Biochemist: The target is a PaaI family thioesterase from Alphaproteobacteria: MKHPANERPVATLEIMKQVVKQSPFCGHIGADVTACADGFAEVKLPFDATLAQHHGFLHGGLIGFLADTAMSWAAASVAGDVLTSEFRVHLLAPGRGETFFGRGHVIKAGRRQIVTRADVIAVRDGAEKLIATGTGTIMPVNIEGQS

The starting antibody Fv, numbered sequentially along each chain, is: VH: EVKLEESGGGLVQPGGSMKLSCAASGFTLRYQIIDWVRQSPEKGLEWVAEIQGRFNDFAIHYAESVKGRFTVSRDDSKSSVYLQMNSLRAEDTGIYYCSGFNMQYWGQGTLVTVSA VL: QVVLTQSPGIMSASPGEKVTITCSASSSVGDVYWFQQKPGTSPKLWIYSTSNLVSGVPARFRGSGSGTSYSLTISRMEAEDAATYYCQQDASYPLTFGGGTKLEIK

Here is the predicted structure of the unmutated complex.
Amino acid sequence: MKHPANERPVATLEIMKQVVKQSPFCGHIGADVTACADGFAEVKLPFDATLAQHHGFLHGGLIGFLADTAMSWAAASVAGDVLTSEFRVHLLAPGRGETFFGRGHVIKAGRRQIVTRADVIAVRDGAEKLIATGTGTIMPVNIEGQS
Amino acid sequence: EVKLEESGGGLVQPGGSMKLSCAASGFTLRYQIIDWVRQSPEKGLEWVAEIQGRFNDFAIHYAESVKGRFTVSRDDSKSSVYLQMNSLRAEDTGIYYCSGFNMQYWGQGTLVTVSA
Amino acid sequence: QVVLTQSPGIMSASPGEKVTITCSASSSVGDVYWFQQKPGTSPKLWIYSTSNLVSGVPARFRGSGSGTSYSLTISRMEAEDAATYYCQQDASYPLTFGGGTKLEIK
Repeated sequence: MKHPANERPVATLEIMKQVVKQSPFCGHIGADVTACADGFAEVKLPFDATLAQHHGFLHGGLIGFLADTAMSWAAASVAGDVLTSEFRVHLLAPGRGETFFGRGHVIKAGRRQIVTRADVIAVRDGAEKLIATGTGTIMPVNIEGQS
Repeated sequence: EVKLEESGGGLVQPGGSMKLSCAASGFTLRYQIIDWVRQSPEKGLEWVAEIQGRFNDFAIHYAESVKGRFTVSRDDSKSSVYLQMNSLRAEDTGIYYCSGFNMQYWGQGTLVTVSA
Repeated sequence: QVVLTQSPGIMSASPGEKVTITCSASSSVGDVYWFQQKPGTSPKLWIYSTSNLVSGVPARFRGSGSGTSYSLTISRMEAEDAATYYCQQDASYPLTFGGGTKLEIK
């Protein structure tokens, strides 16, 4: 993925809005980026019944998506292009809400490894609830060509 | 576009001092690791020093050959990294580069000549 | 500190010839990185994490190896590949480079 005309090598909210706009998957599920800078990122996912598991709560796989994506985009905001090496999520409560957020934070950023954390939040009747928390290891990559 | 530009090189006598600058543009320096690497015909490429970014507490590392003589610093408000070189020796002669993003980007280099 | 020994120091190759440059580490490293440098220019990252080509690097280049033994291979030499190649490790401080391999076109 190439950076826009501002020629910055790291992810910004403006850049990630364009990436999300071009993502068939994000378009399909309704996911959006609402923050991406300075080692922090926020992913927003409005609930839709088609995203539910058989008990009517947000599918656990999408809770994982929110955590991983927030961690990866938080890492990209400091390191540029990245790939997830691994992540782990602890599910704390069912995915009940009208809107969900993944909030990712860089904890440590070395030459070859970025340690991150994320919280997944459900919003219901204007109130936020922590429904998952996790950590992950994100790896910088050199996808951009030299010229 | 990411750009790194070294300056401050020149001729200096053994035992003298010199300060190099690395001006960064096209990215926010505060979060980035910057390495100083020098090059001479005798030793090829030689890593000199590194300063890490905010999320690694701005940690600094030096090659053994320069510890106690060289000091790396950064001024994020000026988007610059500096290499203060003291007690210079003939073997410190070479082209000095700064590099960033896991050595993906390099400046053009600045020549340091240590000679009587 | 980890010493990287490159072989050969200098070599020539005809167009179309296969080229292999080696990098031997004094202790196990996880990965090596390769840099290409042409006279009067700064080094360029060429291969990262042992085997991954930087975007824009021709597909005729290949990196391989593990442990203490690594190589850069050009399947078919082209004139533009004439340069000096350096390997590098960042498994431990101090970061170290190999002594370089000067590759010339015949």

Structural biologist: Every structure and every effect on binding here comes from computation, not measurement.

Biochemist: What happens with light S55D, in CDR-L2?

Structural biologist: Light S55 rests against target E144. The variant ranks worse, and the model cannot place it reliably. Aspartate would put a negative charge beside that glutamate, so repulsion is a plausible cause.

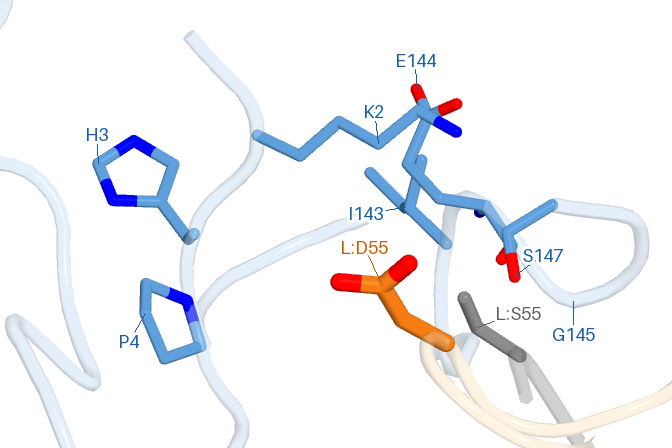
Light S55D near target I143, E144 and G145, with the old side chain gray, the new one orange and target residues blue. In every panel, a dashed line is a polar contact in that particular model; a bond that most other predictions lack is treated as absent in the text.

Biochemist: And heavy F55Q, in CDR-H2?

Structural biologist: Heavy F55 lies against target D38, G39, V78 and V106, and shares a backbone hydrogen bond with target A109. The change brings a large predicted loss, with no dependable pose. A flexible, polar glutamine probably cannot cover the valines as a flat, nonpolar ring does.

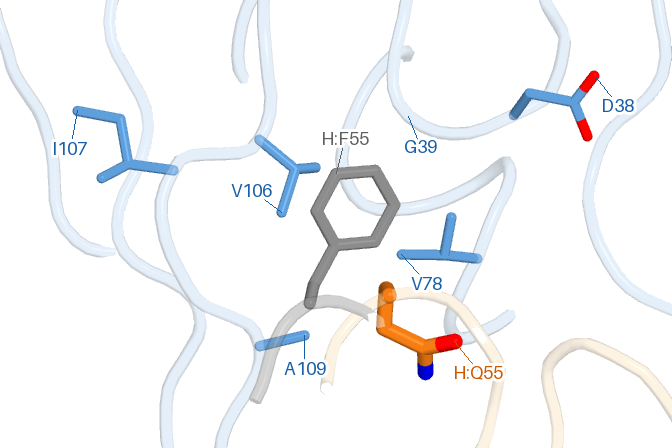
Heavy F55Q among target D38, G39, V78 and V106.

Biochemist: What about heavy F27I, heavy N56Y and light Y48I together?

Structural biologist: Heavy F27 in CDR-H1 contacts target P9, heavy N56 in CDR-H2 hydrogen-bonds to target K108, and framework residue light Y48 meets target N142. This variant scores far below the parent sequence, and its placement is uncertain. Losing aromatic packing or crowding a small polar site could each hurt, but their effects cannot be separated.

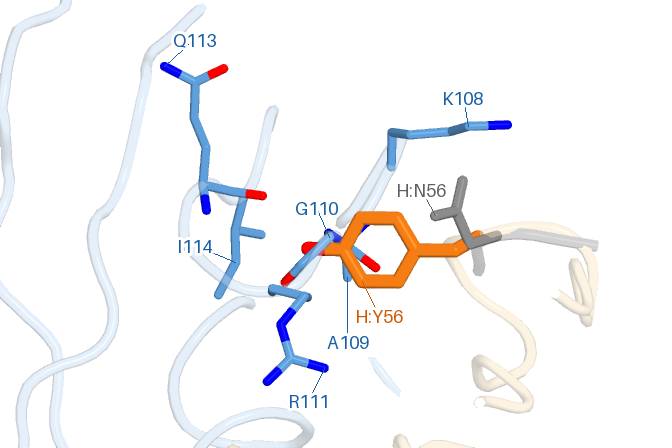
Heavy N56Y, overlaid on the parent pose, near target K108, A109 and G110.

Biochemist: How does heavy I33V fare with light Y48L?

Structural biologist: Heavy I33 in CDR-H1 presses against target R111, while light Y48 touches target N142. The variant is far less likely to bind, by the model, and has no trustworthy pose. Both side chains shrink, which may loosen either contact.

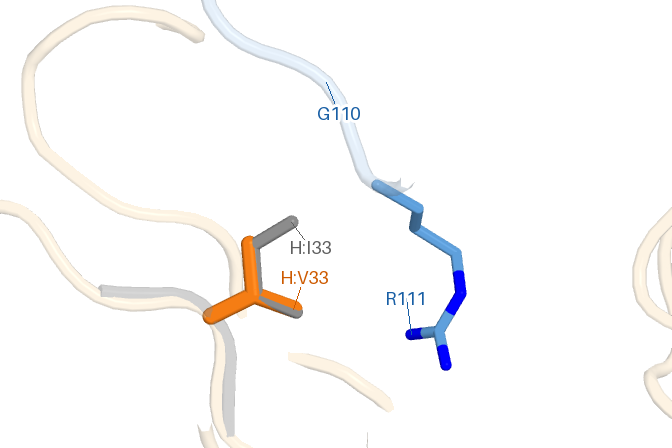
Heavy I33V, overlaid on the parent pose, beside target G110 and R111.

Biochemist: And heavy I33V alone?

Structural biologist: Trimming just that isoleucine against target R111 also ranks far worse, so the light change is not needed for a large loss. There is no reliable structure to inspect. Valine is only one carbon smaller, which suggests that the fit around the arginine is exacting.

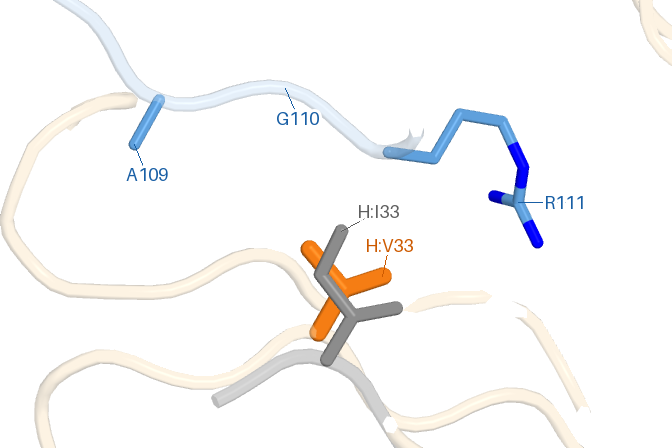
Heavy I33V with target A109, G110 and R111.

Biochemist: What do heavy G26P and heavy F55P do together?

Structural biologist: Heavy G26 in CDR-H1 only grazes target P9, whereas heavy F55 covers the patch around target V78 and V106. The pair is far inferior by the score, with no settled pose. Proline at heavy 55 lacks both the aromatic ring and a backbone NH, making it a suspect, though either proline could distort its loop.

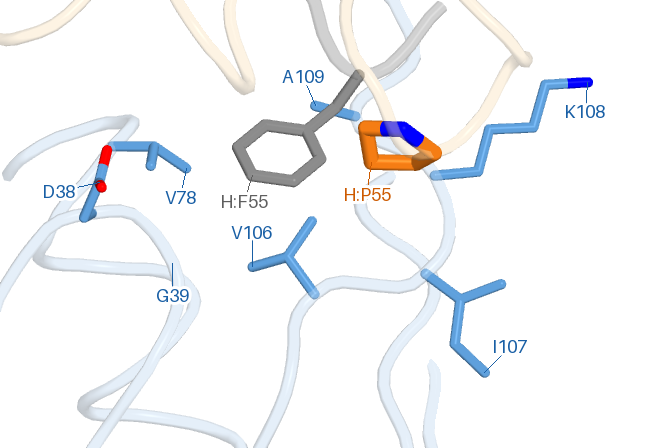
Heavy F55P near target V78, V106 and A109.

Biochemist: How about heavy Y31R, E50Q and N56W?

Structural biologist: Heavy Y31 in CDR-H1 hydrogen-bonds to target D38 and leans on it and target V78. In CDR-H2, heavy E50 forms a salt bridge with target R111, and heavy N56 bonds to target K108. The predicted loss is large, and the new contacts are unresolved. Neutralizing a partner of the target arginine could be costly, but so could the added charge or bulk elsewhere.

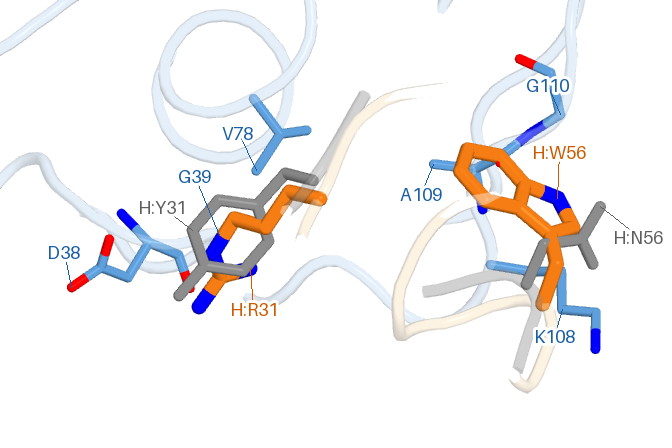
Heavy N56W and Y31R, overlaid on the parent pose, near target D38, V78 and K108.

Biochemist: What comes of heavy Y31N with heavy D57E?

Structural biologist: Heavy Y31 touches target D38 and V78, and heavy D57 in CDR-H2 pairs with the charge of target K108. This variant ranks better and becomes the parent sequence. Heavy N31 keeps the hydrogen bond to target D38 without the ring's packing, and heavy E57 keeps the salt bridge. Heavy R30 and R54 gain salt bridges to target D38, with heavy R54 also bonding to its backbone, while heavy N56 loses its bond to target K108. The smaller asparagine may let the arginines approach, although neither change is isolated.

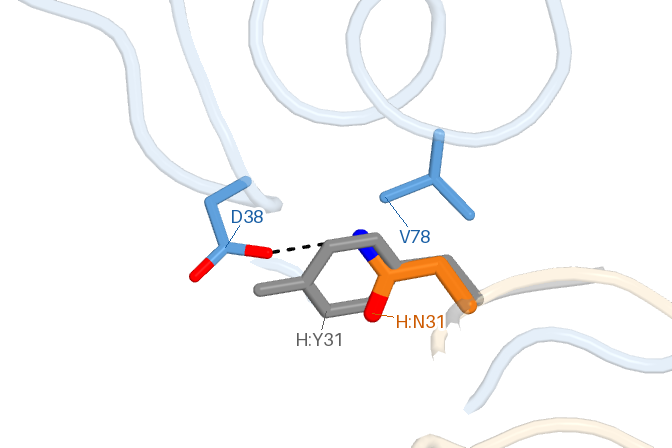
Heavy Y31N beside target D38 and V78.

Biochemist: On that background, what does heavy F55P do by itself?

Structural biologist: Here the phenylalanine contacts target D38, G39, V78, V106 and A109. The variant scores far below the parent sequence and cannot be placed with confidence. As with glutamine, losing the ring is a likely cause, perhaps compounded by proline's constrained backbone.

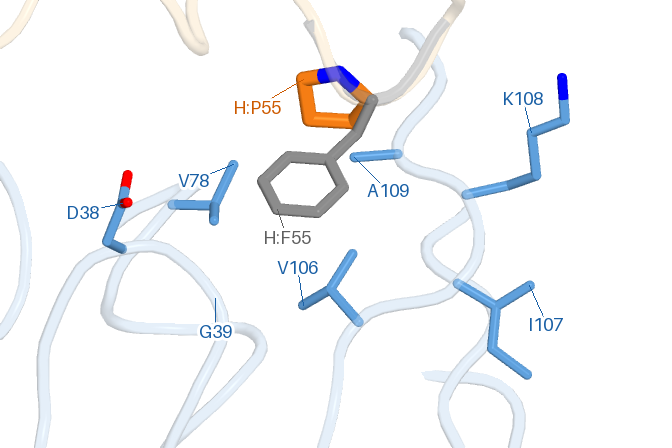
Heavy F55P, overlaid on the parent pose, among target D38, G39, V78, V106 and A109.

Biochemist: What about heavy N102R, in CDR-H3?

Structural biologist: Heavy N102 hydrogen-bonds to the backbone of target R111. The change is a predicted gain and is carried forward. Heavy R102 bonds instead to the backbone of target A79 and lies along target R111 and P140, so its longer reach probably helps. Backbone hydrogen bonds also appear from heavy F55 to target A109 and from heavy F101 to target N142. In exchange, heavy E1 and N56 lose hydrogen bonds to target E7 and A109, respectively, and heavy R30 loses its salt bridge.

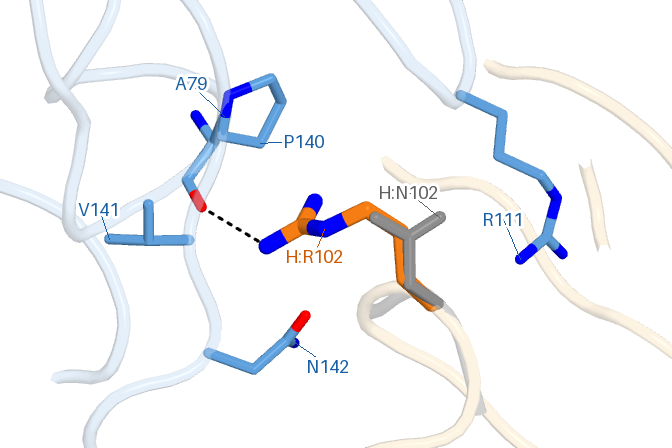
Heavy N102R with target A79, R111 and P140.

Biochemist: And light L95I, in CDR-L3?

Structural biologist: Light L95 sits against target R111. The variant ranks about level with the parent sequence, which stays as it is. Isoleucine makes the same contact, and heavy R30 regains its salt bridge to target D38. Either nonpolar isomer seems to suit this spot.

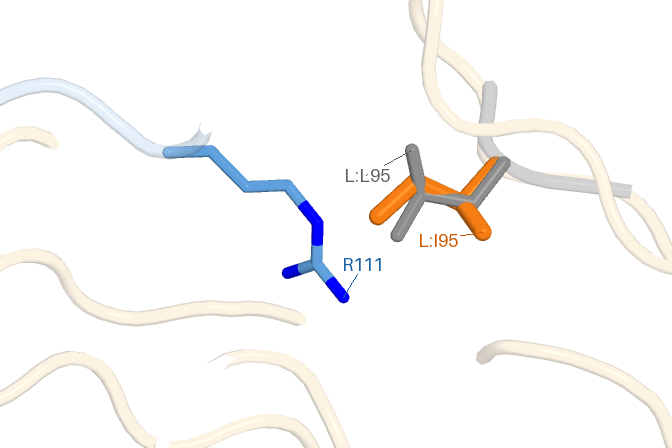
Light L95I beside target R111.

Biochemist: What follows from heavy Y105F with light Y33F and light D90S?

Structural biologist: Heavy Y105 in CDR-H3 contacts target Q146, light Y33 in CDR-L1 brushes target N142, and light D90 in CDR-L3 forms salt bridges with target R111 and R112. The combination is less likely to bind, by the model. Heavy F105 only skims target N6 and E7, light F33 has no consistent contact, and light S90 keeps only its packing against target R111. Heavy F101 and Q104 also lose hydrogen bonds to the target's C-terminal stretch. Removing the acid beside the arginines probably hurts, but the missing tyrosine hydroxyls may contribute.

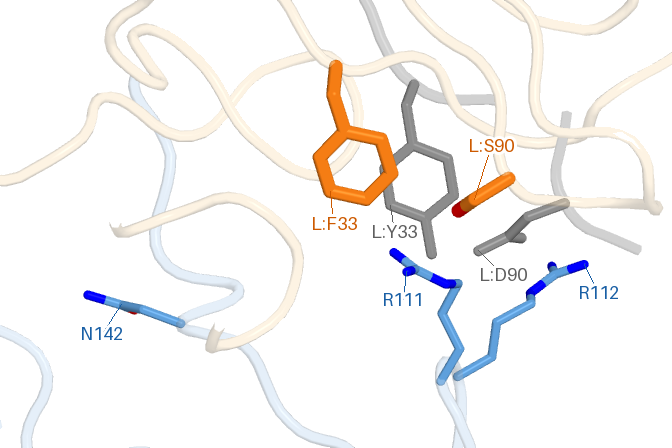
Light D90S and Y33F near target R111, R112 and N142.

Biochemist: How do heavy G26P, heavy Q52H and light L95I do together?

Structural biologist: Heavy G26 grazes target P9, heavy Q52 in CDR-H2 only just reaches target A109, G110 and R111, and light L95 contacts target R111. The variant is superior by the score, and all three changes enter the parent sequence. Heavy H52 now packs against target R111, as does light I95, while heavy P26 lightly touches target E7 and P9. Target R112 gains a hydrogen bond from light Y33 and contact with heavy R102, though that brings like charges close. The histidine ring may enclose target R111 more snugly, and proline may steady CDR-H1, but the credit belongs to the set.

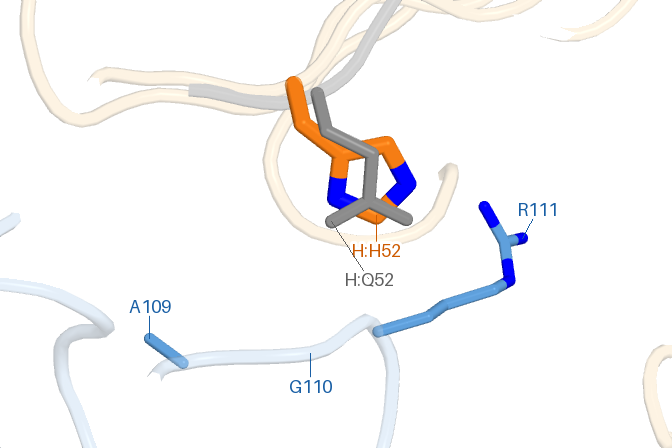
Heavy Q52H next to target A109, G110 and R111.

Biochemist: What does heavy F55W do?

Structural biologist: Heavy F55 still covers target D38, G39, V78, V106 and A109. Tryptophan ranks worse. It keeps most of that packing and the backbone bond to target A109, but loses contact with target D38, and heavy R54 loses its bond to that residue's backbone. An aromatic ring seems better tolerated than glutamine or proline, yet this one may be too large.

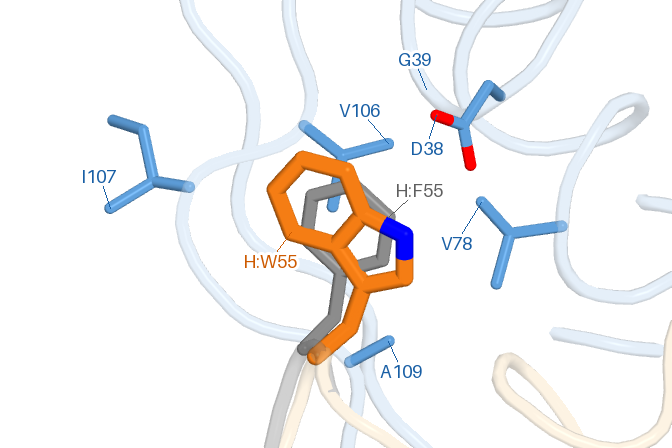
Heavy F55W among target D38, G39, V78, V106 and A109.

Biochemist: And heavy Y105R?

Structural biologist: Heavy Y105 rests on target Q146, and replacing it gives a predicted loss. Heavy R105 makes only glancing contact with target N6 and P9. Heavy R102 gains a hydrogen bond to target N142, but heavy H52 loses its packing with target R111, and heavy F101 with target V10 and A79. The tyrosine may help hold CDR-H3 in position.

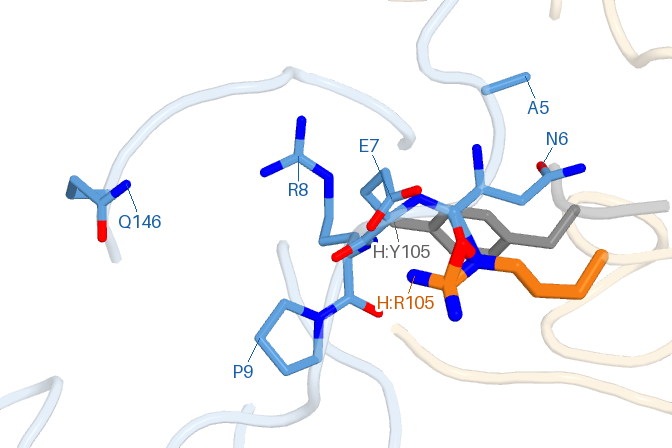
Heavy Y105R near target N6, P9 and Q146.

Biochemist: Which design comes out best overall?

Structural biologist: The one carrying heavy G26P, Y31N, Q52H, D57E and N102R with light L95I. It ranks far better than the start, and its predicted interface is confident.

Its sequence is: VH: EVKLEESGGGLVQPGGSMKLSCAASPFTLRNQIIDWVRQSPEKGLEWVAEIHGRFNEFAIHYAESVKGRFTVSRDDSKSSVYLQMNSLRAEDTGIYYCSGFRMQYWGQGTLVTVSA VL: QVVLTQSPGIMSASPGEKVTITCSASSSVGDVYWFQQKPGTSPKLWIYSTSNLVSGVPARFRGSGSGTSYSLTISRMEAEDAATYYCQQDASYPITFGGGTKLEIK

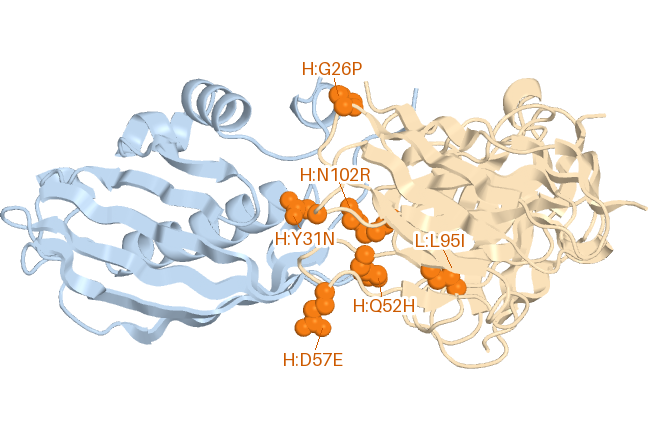
The whole final complex, with the target pale blue, the binder pale orange and side chains that differ from the start as orange spheres.

Biochemist: So what does this target want from a binder?

Structural biologist: The predictions favor a snug, acidic pocket for the loop bearing target R111 and R112. Heavy D35, heavy E50 and light D90 supply the charge, while heavy I33, heavy H52 and leucine or isoleucine at light 95 supply the packing. They also favor phenylalanine at heavy 55 over target V78 and V106, a long arginine at heavy 102 reaching target A79, and tyrosine at heavy 105 against target Q146. Around these, heavy N31 and R54 offer hydrogen bonds to target D38, the rings of heavy F27 and F101 cover target P9, and light Y48 meets target V141 and N142.

They disfavor shortening heavy I33 to valine, replacing or enlarging the ring of heavy F55, arginine at heavy 105, and aspartate at light 55 beside target E144. Neutralizing the pocket's acids or replacing light Y48 also looks risky, though that evidence comes only from combined changes.